A leucine near the start of a helix, flanked in the starting model by a phenylalanine and a tyrosine from the binder, marked this site on citrate lyase holo-[acyl-carrier protein] synthase from Vibrio. The 69-residue minibinder met it mainly through one helix and two strands. All structures and binding effects here were computed, and none was measured.

Target sequence: MHSGPKVSLQQLLDCKEQRAFRQREWISIHSLPLISLSINMVGNIKRNELSSRAFHAGYKAIIDDCLSVDLPIVAVEKTVSATGYEALLAVNSSSYSDLKYAMVNIEDTHPLGRLLDIDVIDLNGKPISRDTLNLPRRRCFVCQQEAKICARNRSHSLHELLNKMTEIIHESYPNV

Starting binder: MMSYILRGRYVELYVNGKLALPAYIEERIPITPRSIRRAAKEELDEIFYYYGASDEQAEEVYEALRRAQ

Structure prediction before any mutation:
Amino acid sequence: MHSGPKVSLQQLLDCKEQRAFRQREWISIHSLPLISLSINMVGNIKRNELSSRAFHAGYKAIIDDCLSVDLPIVAVEKTVSATGYEALLAVNSSSYSDLKYAMVNIEDTHPLGRLLDIDVIDLNGKPISRDTLNLPRRRCFVCQQEAKICARNRSHSLHELLNKMTEIIHESYPNV
Amino acid sequence: MMSYILRGRYVELYVNGKLALPAYIEERIPITPRSIRRAAKEELDEIFYYYGASDEQAEEVYEALRRAQ
């Protein structure tokens, strides 16, 4: 369940650069806000069964939400690489804040939402922060404190993080 | 080699000349050298934590951040 290609820290940083470049490119092409989905997969193996299950659940949740409010999706790109699963969507929304609220609701309420990183990117290529909308910061999936506090303090070991991620996925997708 | 560029409230951190991350300084926080470094460090903290970076790897980057302009 945890096996896959190992990646270096430099490969992850390069991936983030390519993601930012693709976002700027799509803003130029579509002139629409974007939804950027990635997975908070732990460790140096980013593409595995856990990240695959979390990605497909998160992707479906995003698509279902857009369909439920008749929000047009103009373009979609899914990327699978050694650095993991990503999706980029250009969405014809007249309200960036409404779109951000919807994406935060998925992160906060979906059973796998704590494993998802769903950014809303404005027409300047900048992610809209939860703080700008007076929303609570994202929570740690182990202890429910702010994820940034746990990251700053290194509150949980890699082993604890991986075990909890596995538990969250199994509880949502038991072997049936 | 680390450097950063401030564009409004976004801190663009560069590693070896490549954009590694943007970080955002909250509207109610004054833009100062301290708040710039804090915003960048918060993003690096999450990257290192979820990657499982060694203390040596993380500290090397944090030292570079303290020296970056």

Each variant carried binder substitutions made on the baseline, the best design up to that point.

The V15R variant was predicted to bind far worse. Val15, on the binder's second strand, only grazed target Gln10 and Leu13. The variant could not be placed reliably, so contacts did not explain the loss.

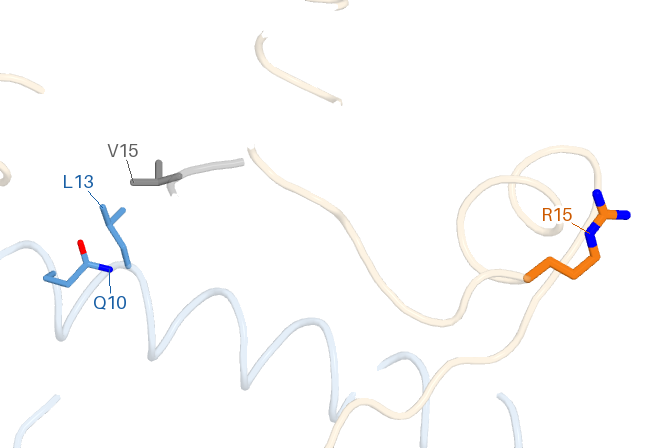
V15R overlaid on the earlier pose near Gln10 and Leu13, with the old side chain gray, the new orange and target residues blue. Throughout, dashed lines are the polar contacts of just the one model drawn; the text follows the consensus of the predictions, so the two can differ.

Relative to the baseline, A20L was expected to bind about the same. On the third strand, alanine brushed target Leu13 and Lys16; leucine settled against Leu13 without evident benefit and was not kept.

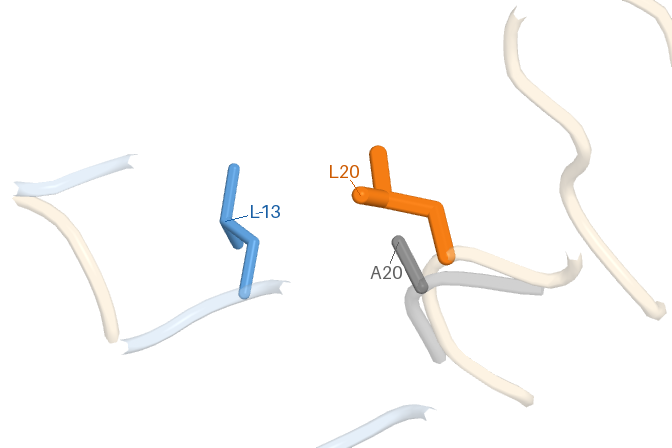
A20L beside target Leu13.

Next came Y10W+R38D, which left modelled binding much as it was. Second-strand Tyr10 lay against target Lys126 and Pro127, hydrogen-bonding to the latter's backbone. Tryptophan exchanged that bond for contact with Gly125. Binder position 38 made no lasting contact either way.

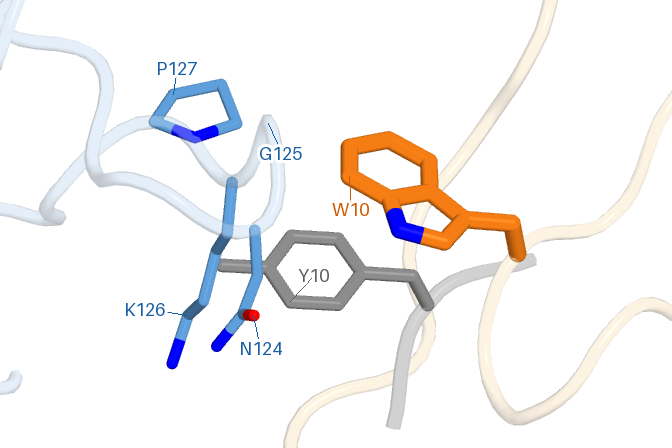
Y10W with target Asn124, Gly125, Lys126 and Pro127.

When Y49W+Y51F was introduced, predicted binding weakened. Both tyrosines, on the binder's first helix, had hydrogen-bonded to target backbone: Tyr49 at His156, Tyr51 at Val7 and Leu9. Losing their hydroxyls may have mattered, but the new pose was too uncertain to tell.

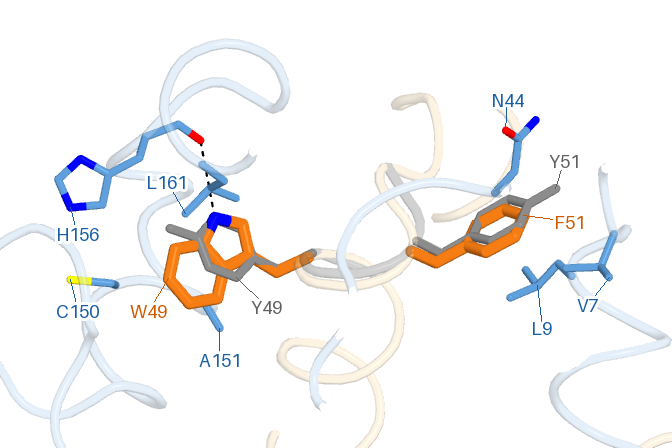
Y49W+Y51F among target Val7, Leu9, Ala151 and His156.

Variant K18Y+I47H was computed to lower affinity. Third-strand position 18 left target Glu17 and scarcely reached Asp14. In the helix, His47 added target Leu9, Leu12 and Leu13 to isoleucine's Lys16 contact. Either removing a charge near acids or placing a polar ring among leucines could have been costly.

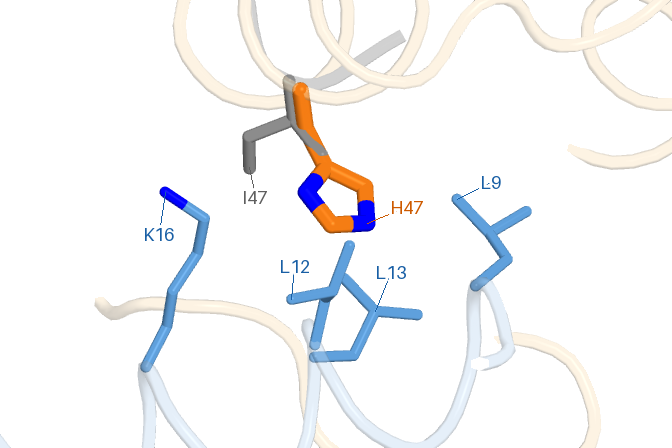
I47H against target Leu9, Leu12, Leu13 and Lys16.

For P22I+F48L, predicted binding improved, making it the baseline. Third-strand Ile22 reached target Pro127, where proline had had no stable partner, while helical Leu48 kept phenylalanine's contact with target Leu9. Binder Tyr24 also gained target Thr132. The added packing plausibly helped, though neither substitution was tested alone.

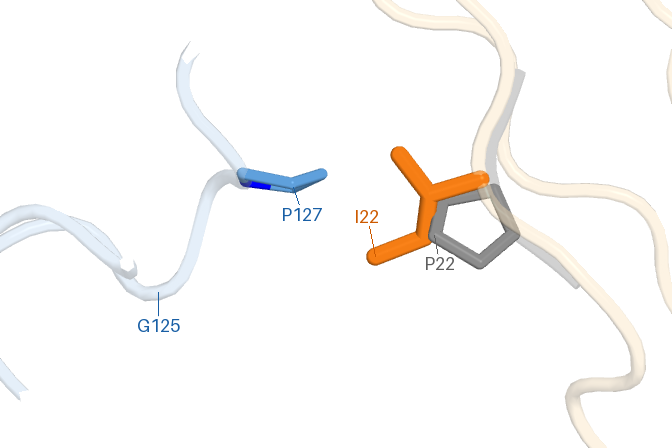
P22I near target Gly125 and Pro127.

Against that baseline, E42D+A68R was expected to bind worse. The shorter acid at helical position 42 switched its salt bridge from target Arg137 to Arg152, which binder Arg38 now also approached, like charge against like. Binder Lys18 and Leu19 lost polar links to target Asp14 and Glu17. Position 68 stayed off the interface.

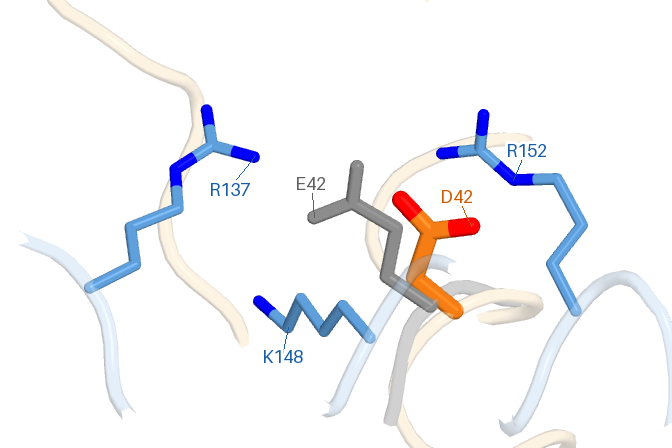
E42D with target Arg137, Lys148 and Arg152.

Then came A20L+Y49T, which greatly improved modelled binding and was carried forward. Leu20 rested on target Leu13 and Glu17. Thr49 gave up tyrosine's broad packing and His156 bond to hydrogen-bond with target Ala151's backbone. Elsewhere, binder Leu19 and Tyr51 gained packing while several polar links disappeared. A20L alone had been neutral, but on an earlier baseline, so credit remained undivided.

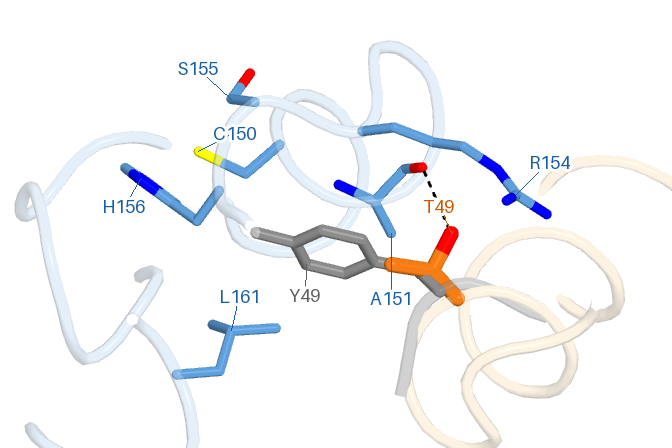
Y49T near target Ala151, Arg154, His156 and Leu161.

When V15R was introduced into this baseline, predicted binding improved, and it was kept. Where valine had skimmed target Glu17, arginine formed salt bridges with Asp14 and Glu17, hydrogen-bonded to Gln10 and lay along Leu13. A long cation suited this acidic face; given its earlier failure, it apparently depended on the intervening substitutions.

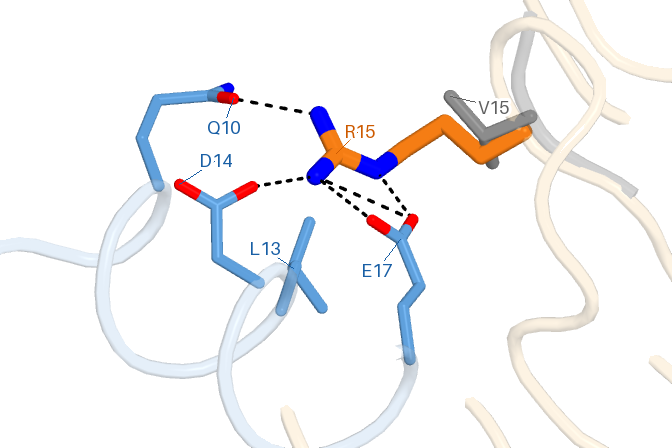
V15R with target Gln10, Leu13, Asp14 and Glu17.

Variant L20H+Y50F had lower computed affinity. His20 added hydrogen bonds to target Leu13 and Glu17, but binder Arg15 lost its bond to Gln10. Helical Phe50, lacking the hydroxyl, lost the bond to target Ala147's backbone and shifted toward Asn40, Val42 and Phe141. The new bonds seemingly did not repay the losses.

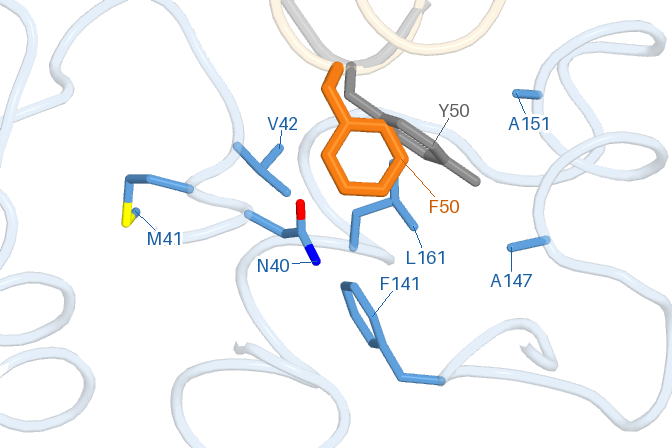
Y50F among target Asn40, Val42, Phe141 and Ala147.

In predicted binding, Y10W+Y24H was essentially unchanged, and the baseline stood. Trp10 added target Pro127 to its Lys126 contact, while third-strand His24 kept target Thr132 but released Asp131, perhaps an even trade.

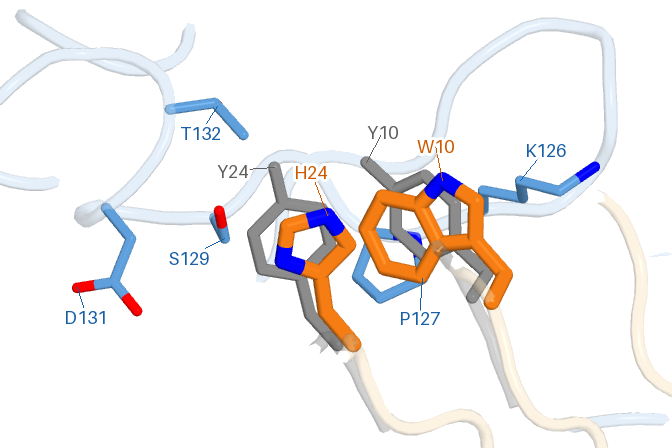
Y10W+Y24H with target Lys126, Pro127, Asp131 and Thr132.

Compared with the baseline, Y50F+Y51N was expected to bind worse. Phe50 retained the main-chain bond to target Gly43 but again lost Ala147. Tyr51 had been nestled among target Val7, Ser8, Leu9, Leu12 and Asn44; asparagine kept only Leu12 and bonded to Lys46, probably too small to fill that space.

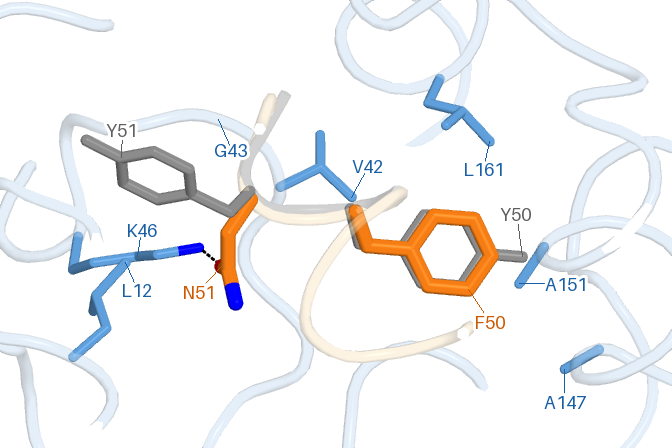
Y50F+Y51N with target Leu12, Gly43, Lys46 and Ala147.

E26M+Q57Y followed, and it sharply worsened modelled binding. In a binder loop, Met26 removed a like-charge pairing with target Asp131 but also the salt bridge to Arg137. Second-helix Tyr57 pressed on target Leu9, which glutamine had hardly touched, and binder Leu19 and Tyr51 lost some packing. The missing bridge was one plausible cause.

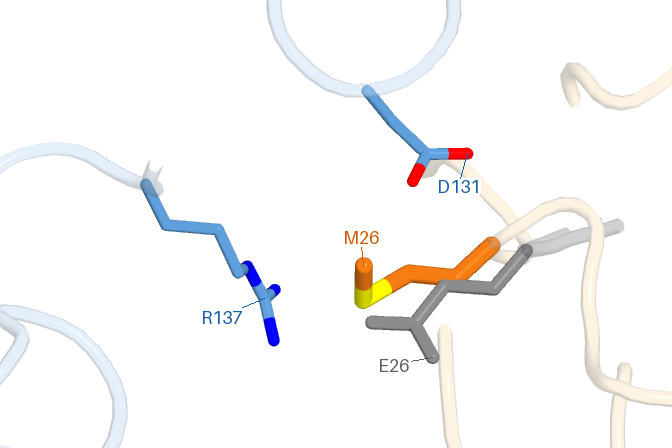
E26M beside target Asp131 and Arg137.

With L20V+Y51I introduced, predicted binding weakened. Val20 no longer reached target Leu13. Ile51 still touched target Leu9, Leu12 and Asn44 but lacked tyrosine's bonds to the backbone, suggesting that smaller hydrophobic groups were insufficient at one or both positions.

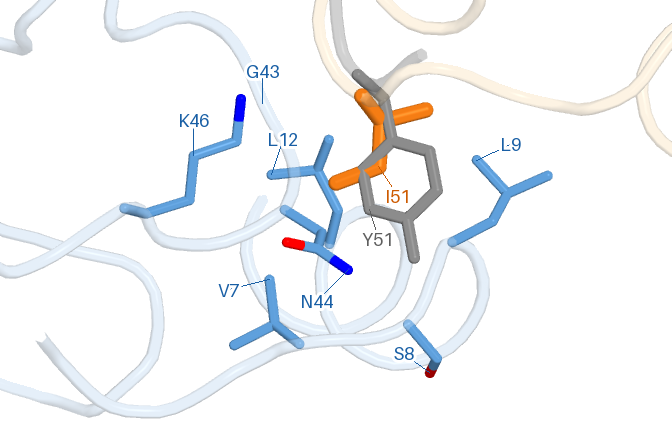
Y51I among target Val7, Leu9, Leu12 and Asn44.

Variant R15Y+Y51I was computed to lower affinity severely. It removed both the charge facing target Asp14 and Glu17 and the hydroxyl facing Val7 and Leu9. No trustworthy pose emerged, leaving its new contacts unknown.

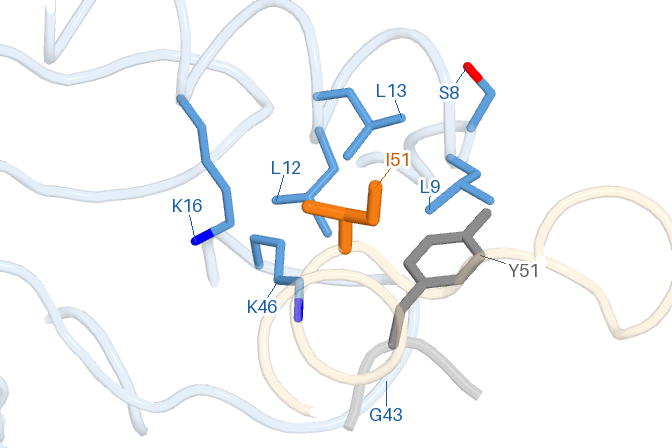
Y51I overlaid on the earlier pose near target Ser8, Leu9 and Leu12.

For A53L, predicted binding was impaired. This loop alanine had only brushed target Arg154, whereas leucine hydrogen-bonded to it through the main chain. That apparent gain did not explain the result.

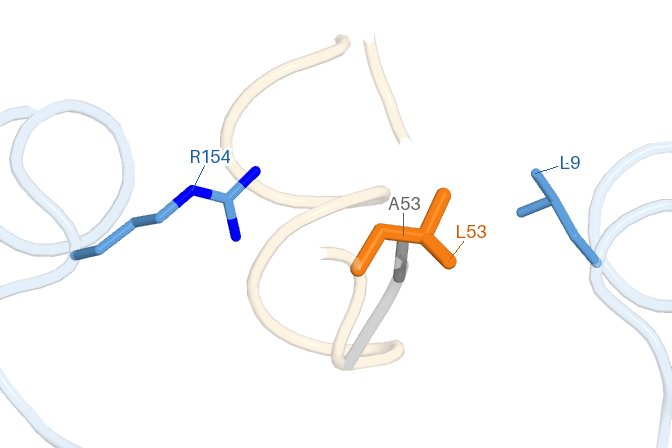
A53L with target Leu9 and Arg154.

Relative to the baseline, Y24H+T49Y was expected to bind similarly and was not adopted. His24 exchanged target Thr132 for a hydrogen bond to Ser129. Tyr49 recovered its broad packing and bonded to target His156 instead of Ala151. Threonine therefore seemed dispensable, at least alongside His24.

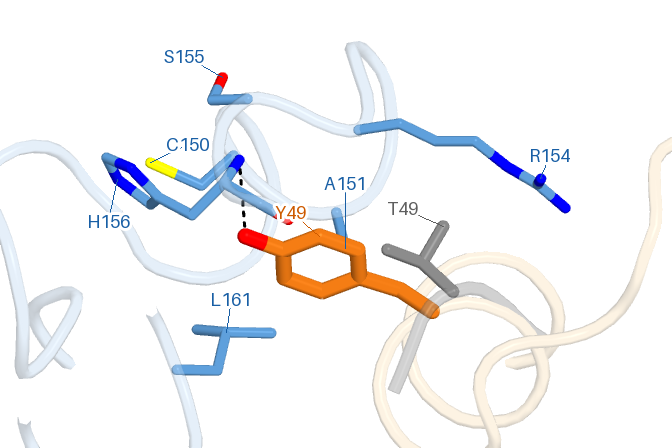
T49Y near target Cys150, Ala151, His156 and Leu161.

Next was D45W+Y51L, which greatly worsened modelled binding. Helical Asp45 had rested against target Arg152. A bulky ring there, or the loss of Tyr51's hydrogen bonds, might have been responsible, but the variant's placement was unreliable.

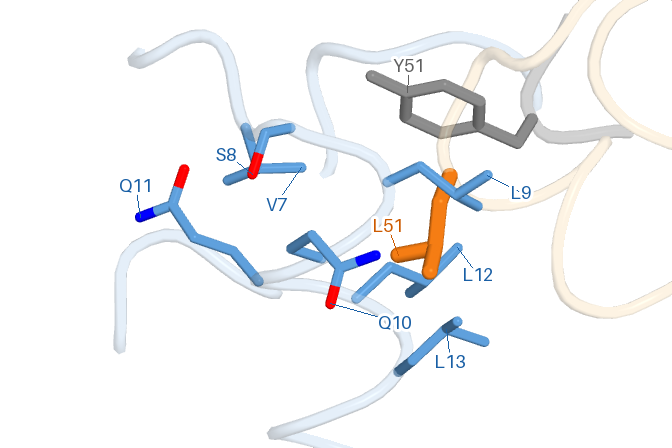
Y51L overlaid on the earlier pose near target Val7, Ser8, Leu9 and Leu12.

The best design overall carried V15R+A20L+P22I+F48L+Y49T. It had a confidently modelled interface and was predicted to bind far better than the start.

Final binder: MMSYILRGRYVELYRNGKLLLIAYIEERIPITPRSIRRAAKEELDEILTYYGASDEQAEEVYEALRRAQ

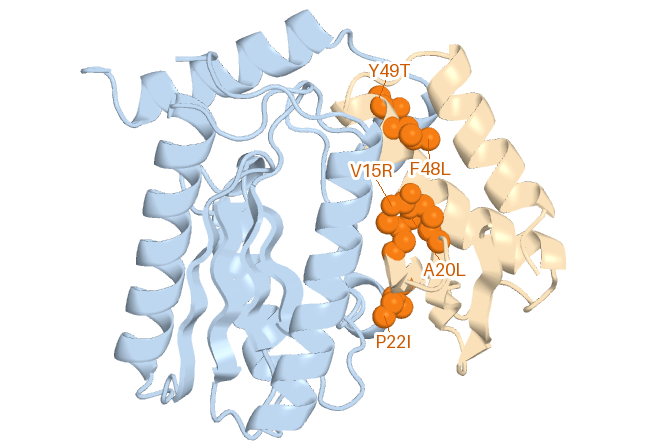
The final complex, with the target pale blue, the binder pale orange and side chains differing from the start as orange spheres.

The predictions favored tyrosines at binder positions 50 and 51, combining ring packing with hydrogen bonds to target backbone at Ala147, Val7 and Leu9. Every variant replacing either fared worse, although always with a second substitution. Along the target's Leu13 and Glu17 face they favored binder Leu20 and Arg15, the arginine helping only once the other retained substitutions were present. Aliphatic Ile22 and Leu48 together suited target Pro127 and Leu9, while binder Glu26, Glu42 and Glu43 met the basic patch of Arg137 and Lys148.

Binder positions 10, 24 and 49 appeared more forgiving, accepting tryptophan, histidine and tyrosine respectively in the combinations tried. The models argued against leucine at 53 and, with the caution due to paired substitutions, against removing or shortening the glutamates facing target Arg137 or putting histidine at 20 or 47. Extra contacts alone were a poor guide to predicted affinity.